Designing a minibinder against Q9ZU90

Target, the protein with UniProt accession Q9ZU90: MKTELEEEEEEEWRSVHEVLLIVLPYLHSLFELLSMIRVSRSLRDAIRDETALWTKLVIEPPLSSRLTDDILSEFSSKSAGKLKTLILRQCLMVTNKGLRRVVDANPLITKIIVPGCSGLTPEGIMECVESLSKNNHKLETLHINGVNGFTKQHLSALYTYLSSEGTIDLEVCPKCDEVRMIPSCSRESCNQKQRKCRGCWLCIPRCAECAVCLVGSDTESQEAACGNDDVLCLECWLVLPKCRFCNKPYCTNHSSRRHEIAITDAASRPSFECEACYYRAGTNPYEVDYQI

Starting binder: TDQERINDYMQEANELQDEGNYELAVLMFFLAIFISREHNDKTMVAQIYNRLATLFSQQGNHELAIWWYRFALDVATELGDQETIQDVRDELERIKSQHE

Structure prediction before any mutation:
Amino acid sequence: MKTELEEEEEEEWRSVHEVLLIVLPYLHSLFELLSMIRVSRSLRDAIRDETALWTKLVIEPPLSSRLTDDILSEFSSKSAGKLKTLILRQCLMVTNKGLRRVVDANPLITKIIVPGCSGLTPEGIMECVESLSKNNHKLETLHINGVNGFTKQHLSALYTYLSSEGTIDLEVCPKCDEVRMIPSCSRESCNQKQRKCRGCWLCIPRCAECAVCLVGSDTESQEAACGNDDVLCLECWLVLPKCRFCNKPYCTNHSSRRHEIAITDAASRPSFECEACYYRAGTNPYEVDYQI
Amino acid sequence: TDQERINDYMQEANELQDEGNYELAVLMFFLAIFISREHNDKTMVAQIYNRLATLFSQQGNHELAIWWYRFALDVATELGDQETIQDVRDELERIKSQHE
């Protein structure tokens, strides 16, 4: 009797610090970390003092839109030169100079993941990777999709700086012979035996939501509201919310473009108006005929 | 099991939040999030995002509350969870009317 009650009380007596140490290895992004420091001064101070936390720096939306080279240097400096993993997603304001400063200050980096960082160039990436290799150090992971202008020569040179099992998320597309990202396809027929769908986004039509290929006589593409000729597989199309007027869905990445329509009854699906329908009607929500 | 751990963390976090122990509540919510993400339990993730947003709103951190509500709304919209969508929209409007 007392033992069970006392065990429950002892569990409730665990310090915030003990639980924080359990949480820290699982923190994913800087936004999550900064959210925690706004809860209390005690959490802020404990997080500031925990050096193991600063071996990984992950910056993604919403913070990525505000990230300058100087702000990047400020956050990376908290690692005191011990940064191992740098992940920057869609950080459009980061330049080759900013990335180089981080790399030069952190010679132990093994993972550089910079998707959608269009302010970077192949030459800037090459310089960073060369800098890391100077101390007989081998980069393990380099994800650079969204940086334009990589050539086969760049790719070949990059592999000389990586570890023997190191990976780059670009390869020579077997369809167009350009250096591109080749999405994986989760379609079972593609996954088991064949890579007939091996090709970049320009060469292989793919679902904008799940990236499965849309080639072959047994697949049909569905039109998305996203524009730019984006298409969806039937499975994603069926589950994604549709525009009330044109019956086209946005993919998840473009869901912020929805013009949400006010309350429906509790049994109704959510409804929205896509940008094309919204602006075509000149901000005209005329559904008077359907208001029964 | 991992589902039982999620449920336990969520129950503890909700009780701590109601008691005003925001430090430990946030940590329990993050423990639940990490397991939920590994299992691709988007319904639970949306619920936890909504609870985090509410917690920050209770603290007066309305800018953070808005961002966590927007995260919850994104996931709930993907799922078609109309009750969560409406709850989040109501909270976003309340915050905007107080700070606009």
């Amino acid at each position: 009797m007392k033992t069970e009650l006392e065990e429950e009380e002892e569990e409730e007596w665990r310090s915030v610090h003990e639980v924080l140490l359990i949480v820290l290895p699982y923190l994913h992004s800087l936004f999550e970390l900064l959210s925690m420091i706004r809860v209390s001064r005690s959490l802020r101070d404990a997080i500031r003092d925990e050096t193991a936390l600063w071996t990984k720096l992950v910056i993604e939306p919403p913070l990525s839109s505000r990230l300058t080279d100087d702000i990047l240097s400020e956050f990376s400096s908290k690692s005191a030169g011990k940064l191992k993993t740098l992940i920057l997603r869609q950080c459009l304001m980061v330049t080759n100079k900013g990335l180089r400063r981080v790399v030069d200050a952190n010679p132990l980096i093994t993972k550089i993941i910079v998707p959608g960082c269009s302010g970077l160039t192949p030459e800037g990436i090459m310089e960073c990777v060369e800098s890391l290799s100077k101390n007989n150090h081998k980069l393990e992971t380099l994800h650079i999709n969204g940086v334009n202008g990589f050539t086969k020569q760049h790719l070949s040179a990059l592999y000389t700086y990586l570890s023997s099992e190191g990976t780059i998320d670009l390869e020579v597309c077997p369809k167009c012979d350009e250096v591109r990202m080749i999405p994986s396809c989760s379609r079972e027929s593609c996954n088991q035996k064949q890579r007939k769908c091996r090709g970049c986004w320009l060469c292989i039509p793919r679902c904008a939501e799940c990236a499965v290929c849309l080639v072959g006589s047994d697949t049909e593409s569905q039109e998305a509201a996203c524009g730019n000729d984006d298409v969806l597989c039937l499975e994603c199309w069926l589950v994604l919310p549709k525009c009330r007027f044109c019956n086209k869905p946005y993919c998840t990445n473009h869901s912020s473009r929805r013009h949400e329509i006010a309350i429906t009854d509790a049994a109704s699906r959510p409804s929205f108006e896509c940008e094309a329908c919204y602006y075509r009607a000149g901000t005209n929500p005329y559904e008077v005929d359907y208001q029964i | 099991t991992d589902q039982e751990r999620i449920n336990d963390y969520m129950q503890e976090a909700n009780e701590l939040q109601d008691e005003g122990n925001y430090e430990l509540a946030v940590l329990m919510f993050f423990l639940a999030i990490f397991i939920s993400r590994e299992h691709n339990d988007k319904t639970m993730v949306a619920q936890i995002y909504n609870r985090l947003a509410t917690l920050f709103s209770q603290q007066g951190n309305h800018e953070l509350a808005i961002w966590w509500y927007r995260f919850a709304l994104d996931v709930a919209t993907e799922l078609g969870d109309q009750e969560t969508i409406q709850d989040v929209r109501d909270e976003l409007e309340r915050i905007k009317s107080q700070h606009e």

All structures and changes in binding described here are computed predictions, not measurements.

1. L64F gives stronger predicted binding than the starting design. Binder position 64 is on helix 4, where leucine rests against target F31 and R38. Phenylalanine keeps those neighbors and also reaches target L34 and S35, so the broader ring probably fills a patch that leucine covers only in part. Farther away, binder Q82 comes into contact with target R269 and P270. As the only mutation, L64F gets the credit, and this variant becomes the incumbent, the design on which later variants are built and judged.

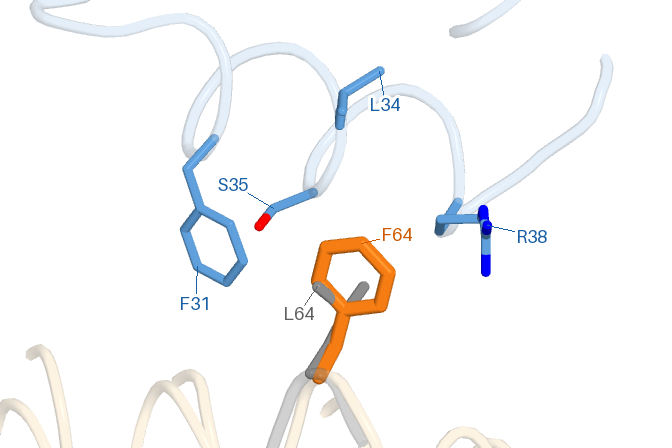
L64F beside target F31, L34, S35 and R38, with the old side chain in gray, the new one in orange and target residues in blue. Throughout, dashed lines are the polar contacts of just the one model drawn; the text follows the consensus of the predictions, so the two can differ.

2. With Q59M+F64L+D74Y, predicted binding is weaker. On binder helix 3, M59 still touches target V39 but loses glutamine's hydrogen bond to its backbone. Returning to leucine at 64 gives up target L34. On helix 4, Y74 meets target P61 and P62, whereas aspartate had no lasting partner. The binder also shifts, losing the salt bridge from its E63 to target R66 and bringing its own positive R70 near that arginine. These costs may outweigh the new packing, though no single mutation can be blamed. The incumbent stays.

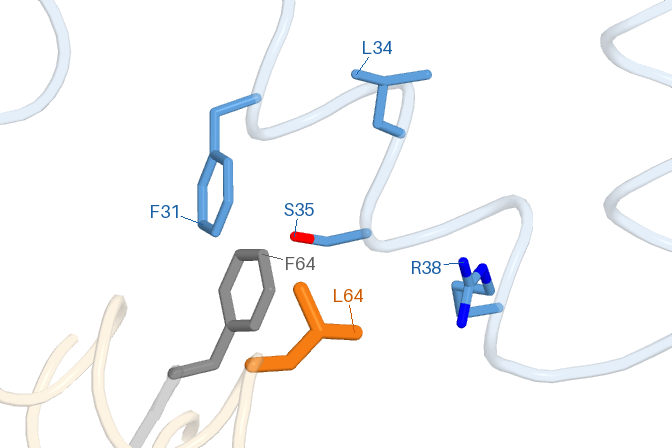
F64L with target F31, L34, S35 and R38.

3. Q59M+F64L+Q82F leaves predicted binding about the same. Once again the binder loses the backbone hydrogen bond to target V39 and the contact with target L34. On binder helix 5, F82 lies against target P270 but lacks glutamine's contact with target R269. Since F64 helps by itself, its removal might be expected to cost something. An aromatic ring against proline could be compensating, but Q82F is not tested alone. None of these mutations is kept.

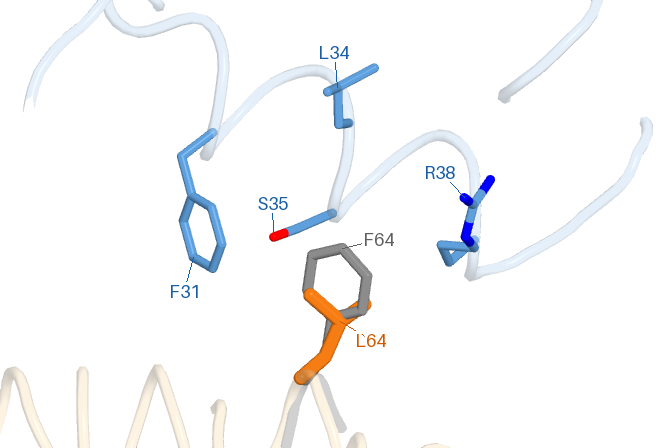
The F64L site, surrounded by target F31, L34, S35 and R38.

4. Q59M alone makes no appreciable difference to predicted binding. Methionine is roughly as long as glutamine but has no amide, so it stays against target V39 while dropping the hydrogen bond to the backbone. This suggests that the bond is dispensable, or that nonpolar contact with the valine makes up for it. It also makes Q59M an unlikely sole cause of the loss in variant 2. The incumbent retains Q59.

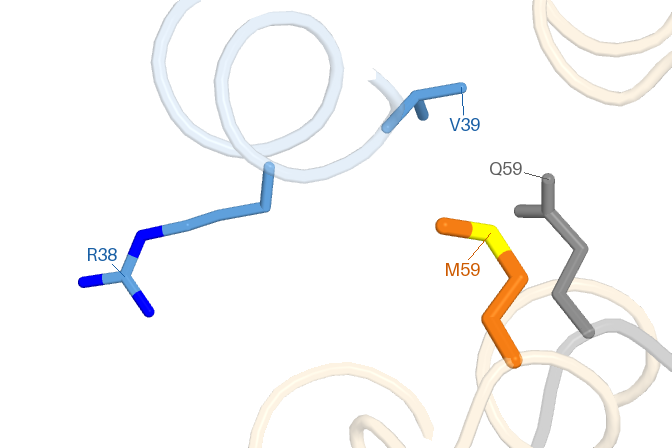
Q59M next to target R38 and V39.

5. E38Y+Q59M+F64L is predicted to destabilize the complex slightly. Binder position 38, on helix 2, makes no persistent contact with the target as either glutamate or tyrosine. M59 behaves as before, while L64 keeps target F31 and R38 but loses target L34 and S35. Given that Q59M is neutral alone, the smaller side chain at 64 is the likeliest cause, although an indirect effect of E38Y is possible. The variant is set aside.

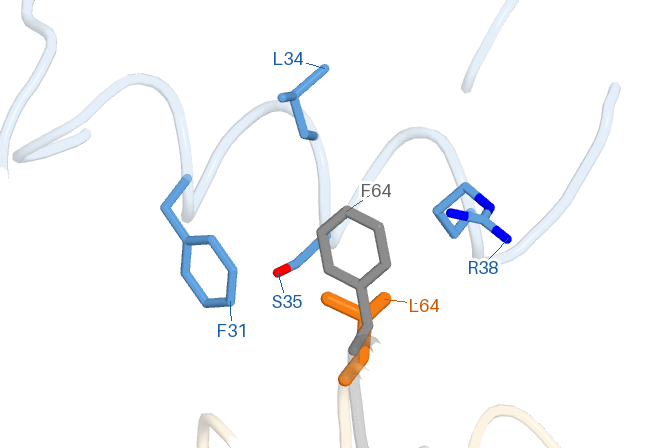
Target F31, L34, S35 and R38 around the binder's F64L mutation.

6. W67Y+F71L is predicted to stabilize the complex. These residues sit a turn apart on binder helix 4, and both touch target F31 and P62 before and after the change. Y67 adds contact with target L63 and a hydrogen bond to target R66, while L71 holds the same partners with less bulk. Tyrosine plausibly suits this spot because it offers a ring to the nonpolar patch and a hydroxyl to its polar edge. The two contributions cannot be separated, and both mutations join F64 in the new incumbent.

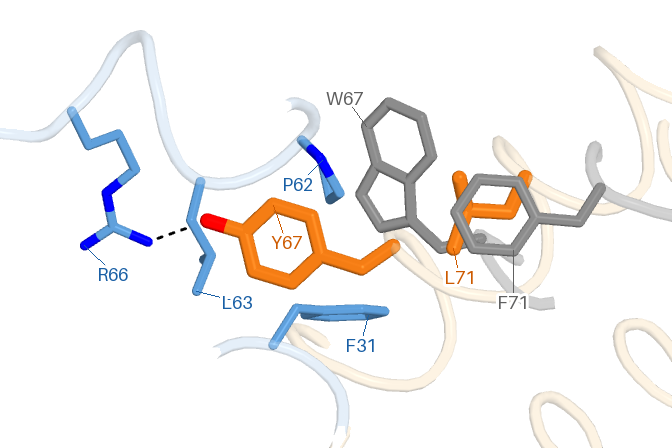
W67Y+F71L with target F31, P62, L63 and R66.

7. For L16Q+Q59L+N61E, predicted binding is essentially unchanged. Position 16 on binder helix 1 has no regular target partner in either form. L59 exchanges the backbone hydrogen bond to target V39 for packing against that residue. In the adjoining binder loop, N61 only grazes target R38, whereas the longer, negatively charged E61 lies along it and forms a salt bridge. Meanwhile, contacts on binder helix 2 are reshuffled, with L24 losing target V16 and V19. An attractive new charge pair evidently does not guarantee a net gain, and the incumbent holds.

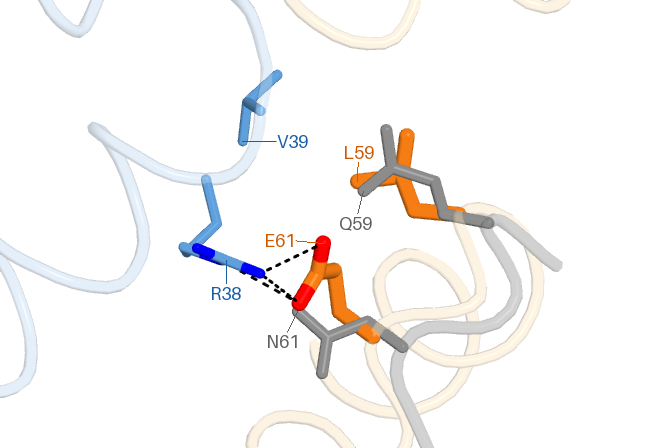
Q59L+N61E beside target R38 and V39.

8. N40G+N61E+G80D weakens predicted binding. All three positions are in binder loops. Position 40 has no sustained target contact before or after, E61 again pairs with target R38, and D80 touches target P241 and forms salt bridges with target R258 and R269. Against that, binder L27 loses target M36, binder Y67 loses target L63, and binder Q59 loses its hydrogen bond to target V39. Binder E19 also approaches the like-charged target E12. Adding one glycine and removing another may alter the loops enough to disturb the wider fit, but the cause is not isolated. Nothing is carried forward.

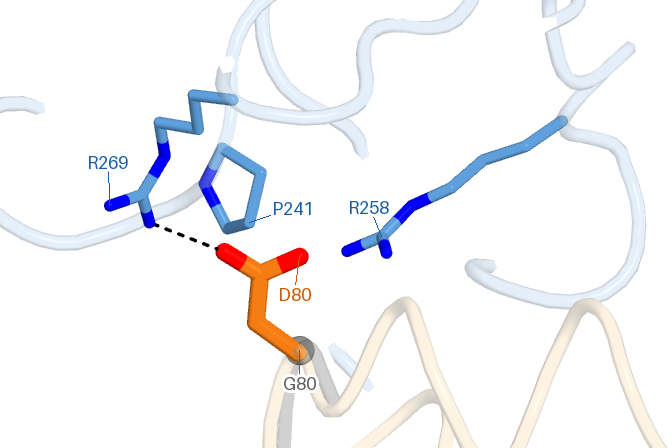
G80D with target P241, R258 and R269, the old binder overlaid on the new pose.

9. Under F30K+F64L, predicted binding is far weaker. In the incumbent, F30 on binder helix 2 nestles against target L27, E32 and M36, and F64 covers the patch around target F31. The variant cannot be placed reliably on the target, so its contacts are unknown. Earlier variants carrying F64L suffer much less, which points toward F30K: lysine removes an aromatic surface and puts a charge in largely nonpolar surroundings, a cost that nearby target E32 apparently cannot repay. That remains an inference, since the mutations come together. The incumbent keeps both phenylalanines.

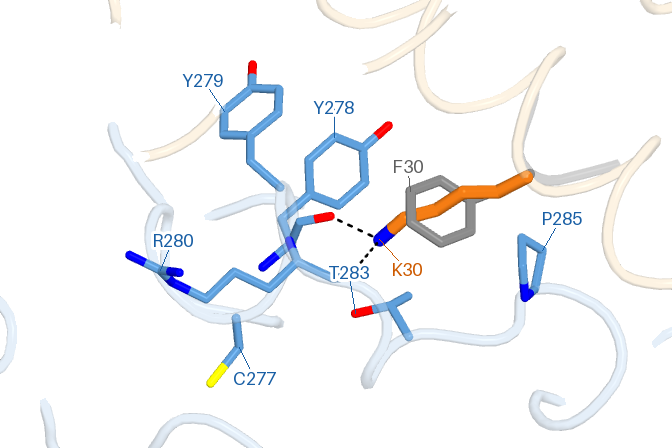
F30K with the old binder overlaid on the new pose, showing target C277, Y278, Y279, R280, T283 and P285.

10. T77N has little effect on predicted binding. On binder helix 4, threonine touches target R258 and shares a backbone hydrogen bond with it. Asparagine preserves the bond but leans against target S255 and S256 instead. Elsewhere, binder E12 and E19 gain salt bridges to target R14, while binder E63 loses its bridge to target R66. The exchanges may roughly cancel, and T77 stays.

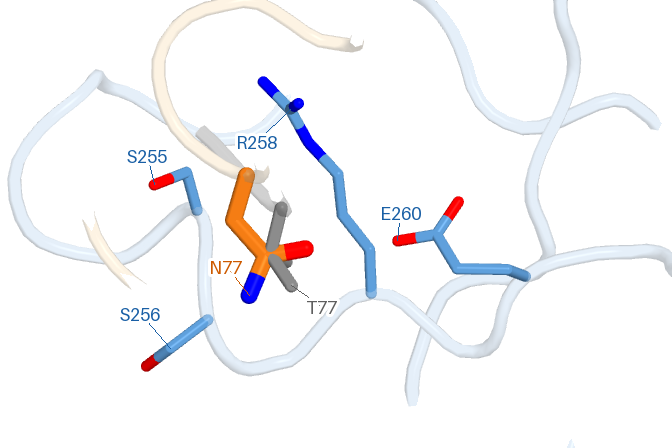
T77N near target S255, S256, R258 and E260.

11. Q59L+N61E+R70Q+K96E makes predicted binding slightly stronger. As in variant 7, binder L59 sits against target V39 and binder E61 forms a salt bridge with target R38. On helix 4, Q70 only brushes target P62, where arginine had no stable contact, and position 96 on helix 5 has none before or after. Direct contacts therefore do not explain why this combination does better than variant 7. R70Q and K96E both make the binder more negative, which might suit a target face bearing R38 and R66, but the absence of L16Q could also matter. All four mutations enter the incumbent.

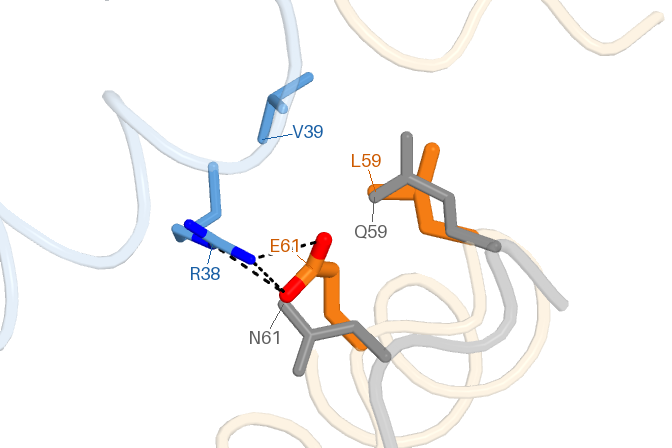
Target R38 and V39 alongside the binder's Q59L+N61E mutations.

12. After I33L, predicted binding is about level with the incumbent. Neither side chain at this position on binder helix 2 engages the target consistently. Swapping one nonpolar isomer for another probably changes little that the target can sense, and I33 remains.

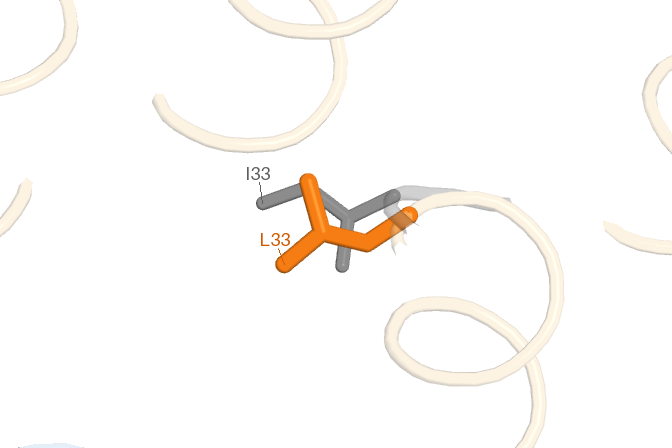
I33L, with no target residue close enough to be drawn.

13. I33L+Q82R+R89E is predicted neither to stabilize nor to destabilize the complex noticeably. Binder L33 only skims target E32. On helix 5, R82 gains a salt bridge to target E260 and keeps contact with target P270, but loses target S271. Reversing the charge at binder position 89 removes the existing bridge to the same E260. In effect the positive partner moves along the helix, which may explain the even result. The incumbent is unchanged.

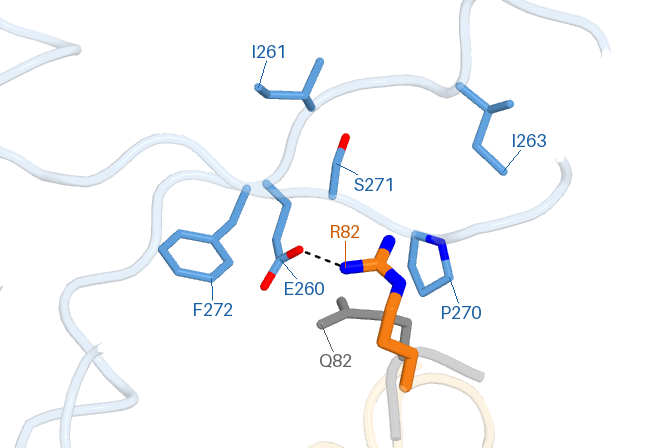
Q82R among target E260, I261, I263, P270, S271 and F272.

14. R37K yields much the same predicted binding. Arginine on binder helix 2 forms a salt bridge with target E32, while the shorter lysine keeps the charge but finds no steady partner. The binder shifts, with its E23 losing a hydrogen bond to target S40 and its V26 and F56 gaining contact with target M36. Either the bridge contributes little or the new packing offsets its loss. The mutation is not adopted.

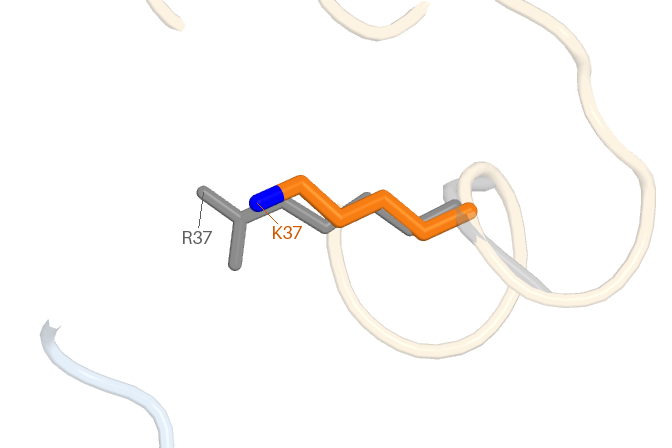
R37K with the old binder overlaid on the new pose and no target residue near enough to be drawn.

15. With Y67I+G80M, predicted binding hardly moves. Binder I67 touches target F31 and R66, but lacks tyrosine's hydrogen bond to R66 and its contact with target P62. At loop position 80, where glycine scarcely reaches the target, methionine spreads over target P241, R258, P270, S271 and F272. A gain at 80 could be masking a loss at 67, or both mutations could be neutral. Neither is kept.

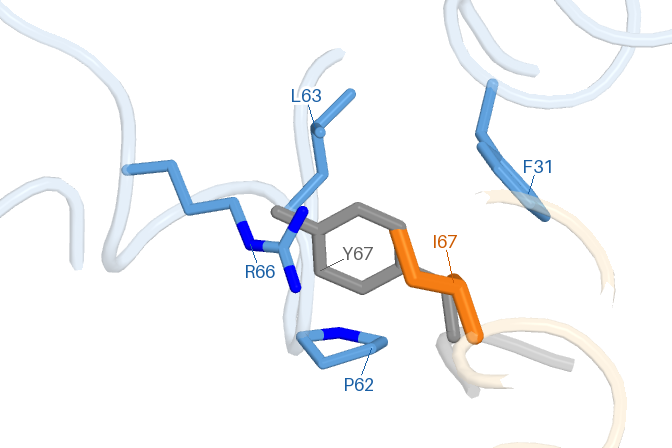
Y67I with target F31, P62, L63 and R66.

The best design is variant 11, which carries Q59L+N61E+L64F+W67Y+R70Q+F71L+K96E relative to the start. Its predicted binding is far stronger than that of the starting design, and its interface is modelled with confidence.

Final binder: TDQERINDYMQEANELQDEGNYELAVLMFFLAIFISREHNDKTMVAQIYNRLATLFSQLGEHEFAIYWYQLALDVATELGDQETIQDVRDELERIESQHE

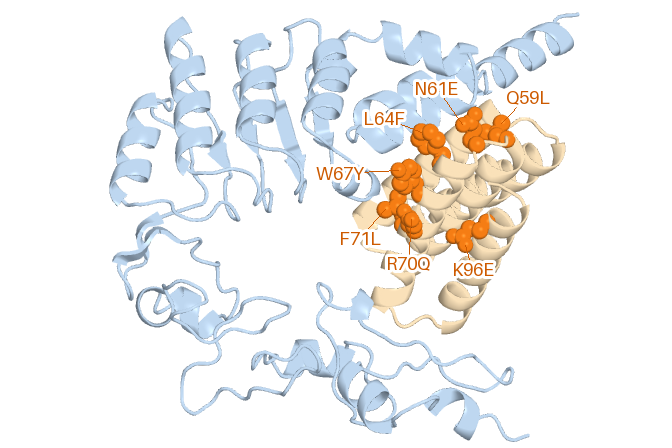
The whole final complex, with the target in pale blue, the binder in pale orange and side chains that differ from the start as orange spheres.

Against this target, the predictions favor a broad nonpolar face with polar partners at its edges. On binder helix 2, L24, L27, M28, F30, L31 and F34 cover the target surface around V16, V19, V23, L27 and M36. Of these only F30 is varied, and it appears to need a large nonpolar side chain. On helix 4, the clearest preference is phenylalanine at 64, against target F31, L34, S35 and R38. Binder Y67 and L71 are favored as a pair beside target F31 and P62, with the unchanged W68 also touching target F31 and hydrogen bonding to target S35.

At the edges, the predictions mildly favor a nonpolar L59 against target V39 and an acidic E61 against target R38, though the gain appears only together with R70Q and K96E. They argue against putting a charge at binder position 30, shrinking F64 without compensation, or adding bulk or changing loop glycines in ways that disturb established contacts. Salt bridges at the rim can be added, moved or lost with little net change in predicted binding, so the fit of the nonpolar face deserves attention first.